Reading the interface of a minibinder for a DUF1415 protein

The starting design is a 63-residue, three-helix minibinder that rests its first two helices against the DUF1415 domain-containing protein from Simonsiella muelleri. Every structure and binding effect described here is computed, with none measured.

Target sequence: MIDDKLIMNNMEIWLDKAVIGLNLCPFAKAPRVKDQIRIAISHAKHLDGFLEDLDNEIQMLLHTPANELETTLLVHAELFDDFFIFNDMLDIAEAALVDNQAEGIIQIAPFHPKFQFADTEADDITNYTNRSPYPTLHLIREDSIAKATQAFPDAAVIFERNMSVLQEMGQDGWDKMAIPNVSGCPLHKEKP

Starting binder: MKYIRIYYKFLLNKAREYRENGKSEEDFREYFEKIAPIFVDSEFNYLLRLLFSIVVYRVFRRR

This is the structural model for those sequences.
């Protein structure tokens, strides 16, 4: 079993250096500084146990004020190594939202070490907007999205800026950040 | 098995997707065998396989 302190530390490095440091999500810094981001770790061996953990995190988010808990990252370091299987299981995670009566209140977004947008190659640097150290479900309040949309009405600008940042940085620039588990993804060729 | 209705809906939708894309019952079975170990502890495997059989009948074998 992977140590919770290692998982937590690696997720915090990624959050601070990539998400906030590259400004990939301009709404992450304030809740990070205010200690309003919960990183929850699941050790469930099967989807039954993982869905129990997900149910608990959904309920916690529903019943905790946003100034105490703005958003939750539910992390599982072992169960979802295959990205395409992880991606298929998102339909099950969405069904859990419906069963918790949280549809329209909480949104789930995926992060994964091998995240790949449709119609991209695996080594496309723009996939790195969603490459976290471990498979992760991001539980986002719809109210938080609404506030963000008022501040930045054109989400396409954020998306386009993120693509430009990653493309200018390139794989070499990303690797120099030393983000755990996602550094050196095409490392298969050693540098001269 | 607390989440059986979620698993049933997921499998049913996935099987329909396979059929609509021209894939066979055997293609769907291969997919199922790949994901089944993730869903449940071994003691519930028979229930999951019963769900699979119902889904296959409804999507691929019903007249």
């Amino acid at each position: 079993m992977i140590d919770d302190k290692l998982i937590m530390n690696n997720m915090e490095i990624w959050l601070d250096k990539a998400v906030i440091g590259l400004n990939l999500c301009p709404f992450a810094k304030a809740p990070r500084v205010k200690d309003q981001i919960r990183i929850a770790i699941s050790h469930a061996k099967h989807l039954d146990g993982f869905l129990e953990d997900l149910d608990n995190e959904i309920q916690m988010l529903l019943h905790t004020p946003a100034n105490e808990l703005e958003t939750t990252l539910l992390v599982h370091a072992e169960l979802f190594d295959d990205f395409f299987i992880f991606n298929d299981m998102l339909d099950i995670a969405e069904a859990a939202l419906v069963d918790n009566q949280a549809e329209g209140i909480i949104q789930i977004a995926p992060f994964h070490p091998k995240f790949q947008f449709a119609d991209t190659e695996a080594d496309d640097i723009t996939n790195y907007t969603n490459r976290s150290p471990y498979p992760t479900l991001h539980l986002i309040r719809e109210d938080s999205i609404a506030k963000a949309t008022q501040a930045f009405p054109d989400a396409a600008v954020i998306f386009e800026r993120n693509m430009s940042v990653l493309q200018e940085m390139g794989q070499d620039g990303w690797d120099k950040m030393a983000i755990p588990n996602v550094s050196g993804c095409p490392l298969h060729k050693e540098k001269p | 098995m607390k989440y059986i209705r979620i698993y049933y809906k997921f499998l049913l939708n996935k099987a329909r997707e396979y059929r609509e894309n021209g894939k066979s019952e055997e293609d769907f079975r291969e997919y199922f065998e790949k994901i089944a170990p993730i869903f449940v502890d071994s003691e519930f495997n028979y229930l999951l396989r019963l769900l699979f059989s119902i889904v296959v009948y409804r999507v691929f074998r019903r007249r």

The target offers a greasy patch (Leu47, Leu51, Ile85, Met89, Ile92) bordered by acids (Asp48, Glu52, Asp55, Asp88). The binder meets it with Tyr3 in the opening loop, Ile6, Tyr7, Phe10 and Lys14 on helix 1, and Tyr31, Ile38 and Phe39 on helix 2. Each round alters the best design so far, called the template, and is judged against it.

Round 1 makes Y7A/F39S. Tyr7 lies against target Leu47, Asp48 and Leu51, while Phe39 covers target Leu47, Met89 and Ile92. This binder should bind far less avidly than the template, and no reliable bound structure emerges. Removing both rings probably leaves the greasy patch uncovered.

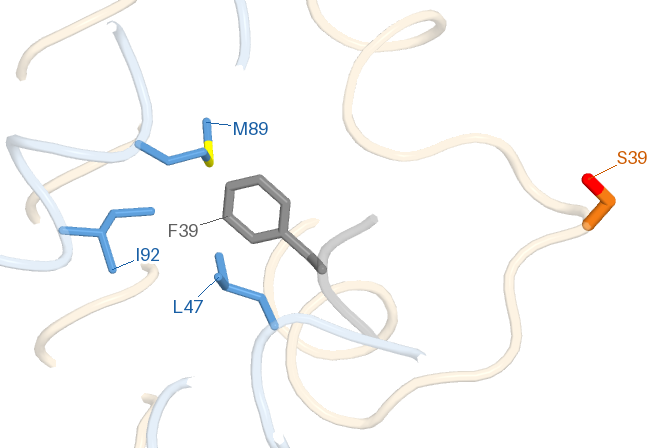
F39S overlaid on the template's pose near target Leu47, Met89 and Ile92, with the old side chain gray, the new one orange and target residues blue. Here and below, any dashes link polar atoms that lie close in one sampled model; the discussion ignores those that don't recur across predictions.

Round 2 tries F10L/F39A, again replacing Phe39, along with the ring that spans target Asp88, Met89, Asp91 and Ile92. In silico, affinity declines sharply, and the binder's placement becomes uncertain. Both replacements are hydrophobic but smaller, so lost bulk is a plausible cause.

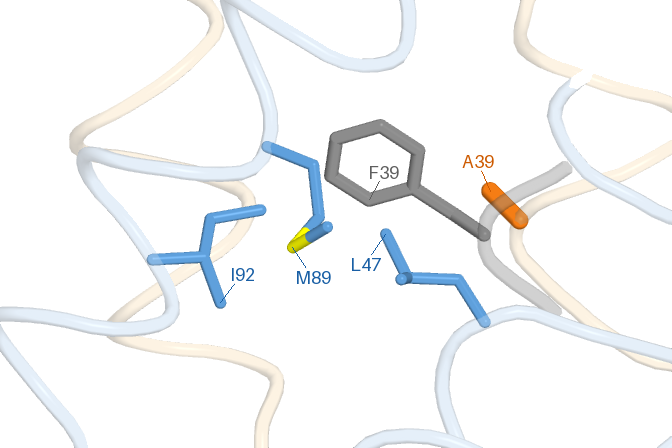
F39A beside target Leu47, Met89 and Ile92.

Round 3 introduces M1V/Y3F/F10I. Besides Phe10, this alters Met1, which grazes target Asp48, and Tyr3, which hydrogen-bonds to target Asp55 and the backbone of Leu51 and Glu52. The variant is predicted to underperform the template badly, with no dependable docking. Phenylalanine lacks tyrosine's hydrogen-bonding hydroxyl, though losing the ring at position 10 could matter as much.

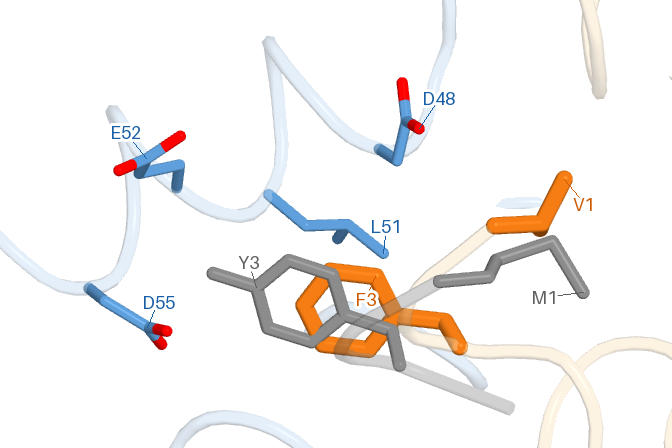
Y3F and M1V with target Asp48, Leu51, Glu52 and Asp55.

Round 4 combines Y3Q/K14E/F39H, replacing Tyr3, Phe39 and the lysine that forms a salt bridge with target Asp88. The set is a large predicted setback for binding and yields no trustworthy complex. Glutamate would likely repel Asp88, while the other changes bring polar groups to hydrophobic contacts.

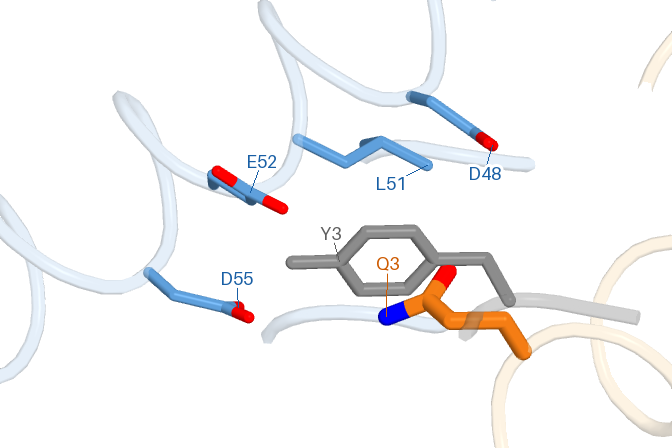
Y3Q overlaid on the template's pose near target Asp48, Leu51, Glu52 and Asp55.

Round 5 makes Y3L/F39A/D41S, revisiting the same two rings and adding loop residue Asp41, which leans on target His46. Following these changes, the binder is expected to bind much less tightly, and the model cannot place it with confidence. Leucine cannot reproduce Tyr3's side-chain hydrogen bonds, and alanine probably leaves a gap at position 39.

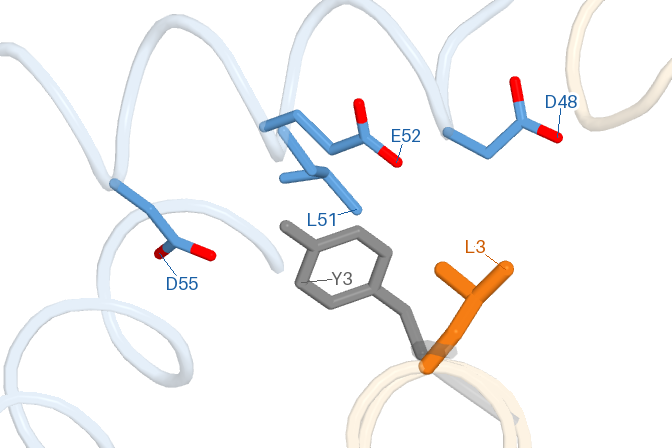
Y3L with target Asp48, Leu51, Glu52 and Asp55.

Round 6 tries I6L/K9N/F39M. Ile6 touches target Ile92 and Ala95, Lys9 has no consistent partner, and Phe39 adds backbone hydrogen bonds with target Leu47 and Asp48 to its ring contacts. This binder should bind more avidly, and it becomes the template. Leu6 keeps its predecessor's partners and Asn9 makes no lasting contact, while Met39 retains the backbone bonds without the ring's packing. Binder Tyr7 now reaches target Ile92, and binder Arg5 forms a salt bridge with target Asp99. Flexible methionine may let the helices settle differently, but no change can be credited alone.

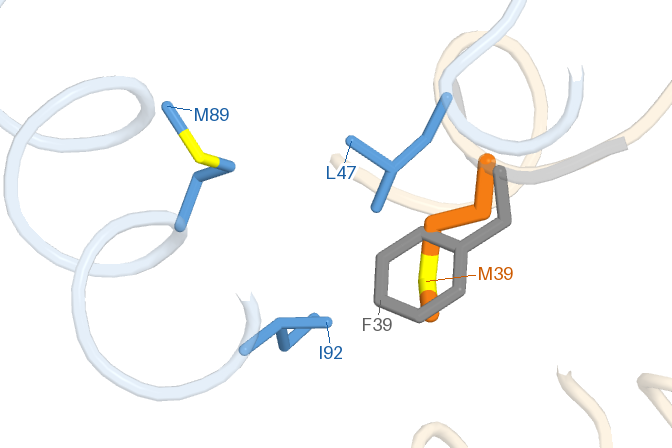
F39M beside target Leu47, Met89 and Ile92.

Round 7 introduces D41G/R58A, replacing the aspartate against target His46 and a helix 3 arginine with no regular target contact. In silico, affinity improves, so both changes are carried into the template. Gly41 only brushes His46 and Ala58 has no partner, while binder Tyr3 and Tyr7 loosen their contacts with target Asp55 and Asp48, respectively. The contacts do not explain the gain, though removing an acid near an acidic surface may help.

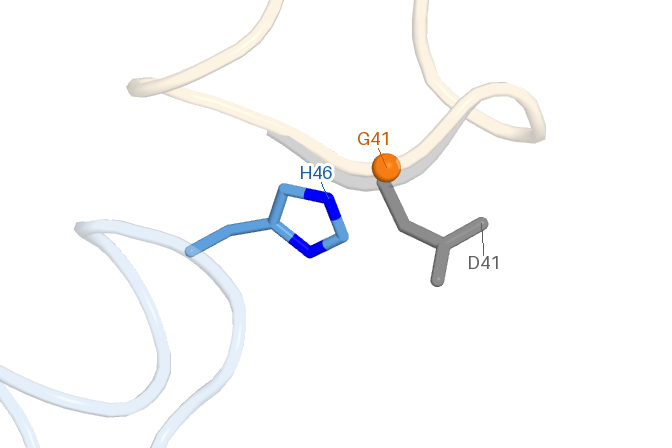
D41G beside target His46.

Round 8 combines K2R/Y31P/I35V. Lys2 skims target Glu52 and Asp55, Tyr31 hydrogen-bonds to target Asp88, and Ile35 lightly touches target Ile85. The variant is predicted to fall far short of the template. Arg2 forms salt bridges with both acids, but positions 31 and 35 lose contact, and binder Tyr3 and Met39 each lose a hydrogen bond to the target backbone. Proline probably distorts helix 2, outweighing any benefit from the salt bridges.

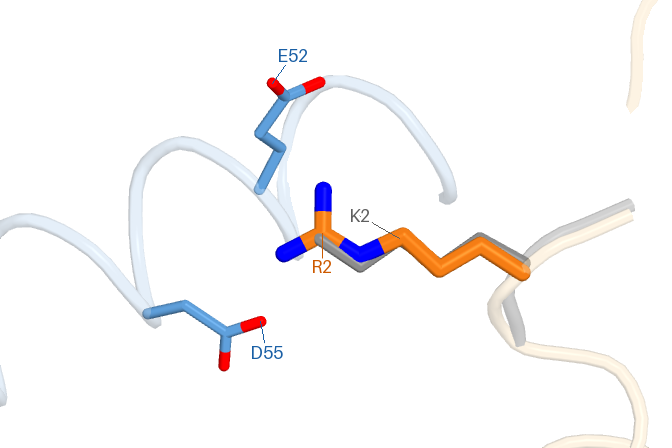
K2R with target Glu52 and Asp55.

Round 9 makes Y18F/Y46P/A58E, at binder positions that have no sustained contact with the target. Together they are a predicted setback for binding. The new residues also stay off the target, and binder Tyr7 even gains contact with target Leu51. The cause may be indirect, such as proline unsettling helix 3.

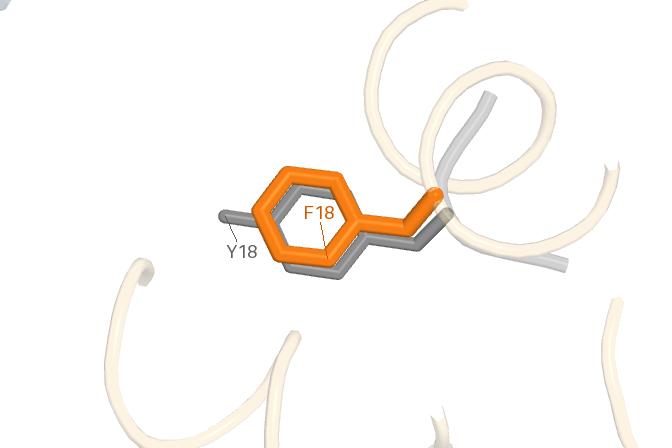
Y18F, with no target residue close enough to draw.

Round 10 tries Y3E/Y7E/P37K. Tyr3 sits against target Asp48, Leu51 and Glu52, Tyr7 against Leu47 and Ile92, and Pro37 just reaches target His46. The binder is expected to bind far less tightly, and no convincing bound arrangement appears. The glutamates likely fail both to cover the hydrophobic surface and to tolerate the surrounding acids.

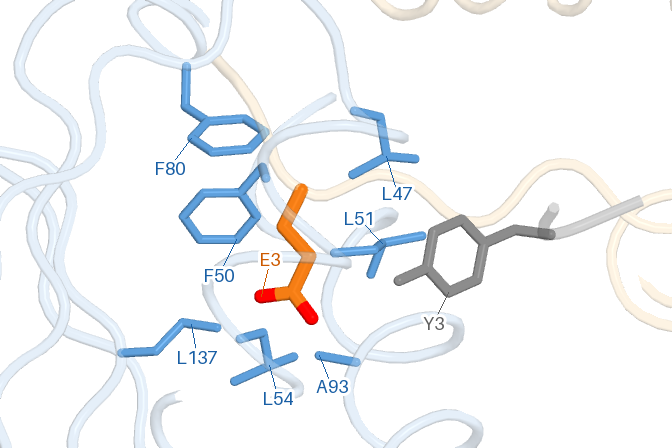
Y3E overlaid on the template's pose, with target residues including Leu47, Phe50, Leu51 and Leu54.

Round 11 introduces F10M/I35L/P37G. Phe10 contacts target Asp88, Asp91 and Ile92, while Ile35 and Pro37 graze target Ile85 and His46. This binder should bind much less avidly than the template. Met10 keeps only Ile92, and Gly37 still skims His46. Leu35 settles against Ile85 as binder Ile38 loses it, and binder Tyr7 regains target Asp48 and Leu51. Methionine may be too slender to replace the ring, and glycine may loosen helix 2.

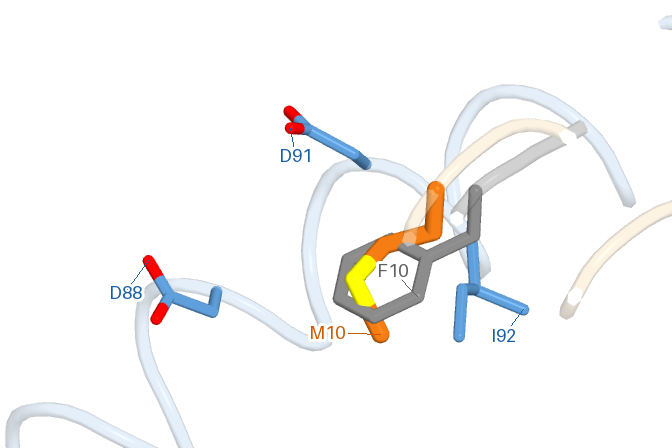
F10M with target Asp88, Asp91 and Ile92.

Round 12 pairs Y3L/L6I. Tyr3 holds its hydrogen bonds to target Leu51, Glu52 and Asp55, and Leu6 now touches target Ile92, Ala95 and Ala96. In silico, affinity drops steeply. Leu3 contacts only Asp48 and Ile6 loses Ala96, although binder Lys2 gains a salt bridge with Asp55. Since isoleucine served at position 6 in the starting design, losing Tyr3 is the likelier cause.

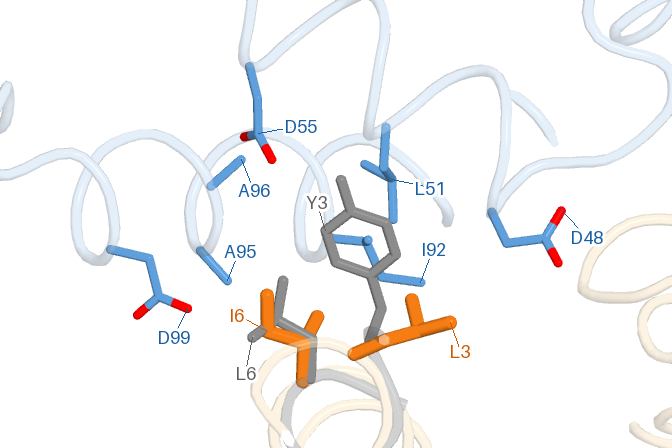
Y3L and L6I with target residues including Asp48, Leu51, Asp55, Ile92, Ala95 and Ala96.

Round 13 combines F10Y/P37Q/I38W. Alongside Phe10 and the peripheral Pro37, it replaces Ile38, which nestles against target Leu79 and Ile85 and shares a backbone hydrogen bond with Leu47. The variant is predicted to underperform the template by a wide margin. Trp38 keeps those contacts, adds target Phe80 and hydrogen-bonds to the Leu79 backbone, while Tyr10 loses Asp91 and Gln37 stays marginal. More contact need not mean a better fit, and the larger side chains may crowd the interface.

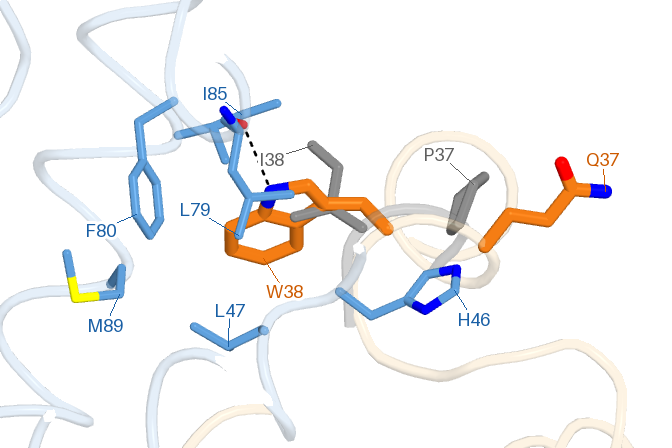
I38W and P37Q with target His46, Leu47, Leu79, Phe80, Ile85 and Met89.

Round 14 makes R5E/Y31F/P37L. Arg5 pairs with target Asp99, Tyr31 hydrogen-bonds to target Asp88, and Pro37 brushes target His46. The combination is a major predicted setback. Glu5 loses its partner, Phe31 touches Asp88 without a hydrogen bond, and Leu37 remains peripheral. Small hydrophobic gains by binder Tyr7 and Ile38 apparently cannot offset the lost polar interactions.

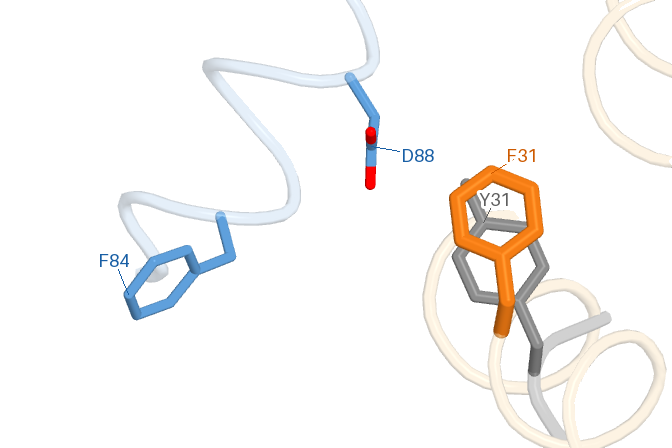
Y31F with target Phe84 and Asp88.

Round 15 tries Y3E/K14E/I38R, replacing the tyrosine by target Asp55, the lysine paired with Asp88 and the isoleucine against Leu79 and Ile85. The binder is expected to bind far less tightly, and its position on the target is unresolved. Each change looks chemically mismatched, with acids facing acids and arginine entering a greasy site.

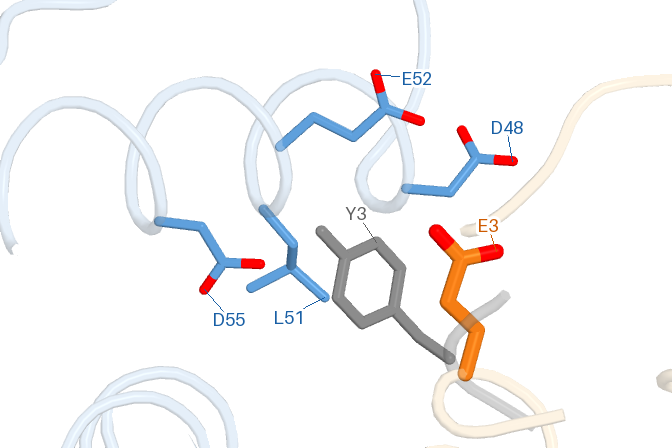
Y3E overlaid on the template's pose near target Asp48, Leu51, Glu52 and Asp55.

Round 16 pairs L6F/I38L. Leu6 rests on target Ile92, Ala95 and Ala96, and Ile38 on Leu79 and Ile85. This binder should bind much less avidly than the template. Phe6 extends to target Asp99 and binder Tyr7 regains Asp48 and Leu51, but Leu38 loses Leu79 and binder Phe10 loses Asp91. Both changes preserve hydrophobicity, so shape is the probable problem.

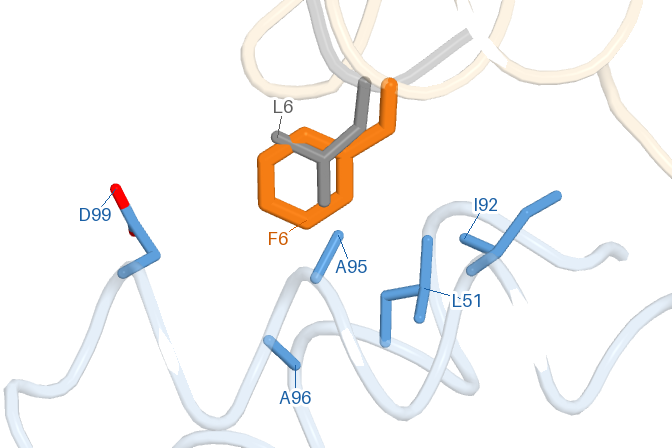
L6F with target Leu51, Ile92, Ala95, Ala96 and Asp99.

The best design overall comes from round 7 and carries I6L/K9N/F39M/D41G/R58A. It is predicted to bind better than the starting design, through a confidently modelled interface.

Final binder: MKYIRLYYNFLLNKAREYRENGKSEEDFREYFEKIAPIMVGSEFNYLLRLLFSIVVYAVFRRR

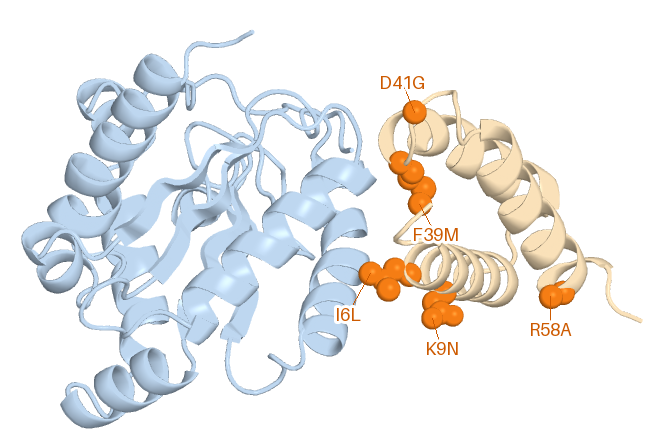
The final complex, with the target pale blue, the binder pale orange and side chains that differ from the start shown as orange spheres.

Because changes always come in groups, single-position preferences remain inferences. Over the target's greasy patch, the predictions favor leucine at binder position 6, tyrosine at 7, phenylalanine at 10 and isoleucine at 38. Methionine suits position 39, and the backbone at 38 and 39 hydrogen-bonds with target Leu47 and Asp48. Along the acidic rim, they favor hydrogen-bond donors and positive charges: Tyr3 for target Asp55 and the nearby backbone, Arg5 for Asp99, and Lys14 and Tyr31 for Asp88. They weigh against acids facing that rim, very small or polar residues over the patch, bulky rings at 6 or 38, and new prolines within the helices.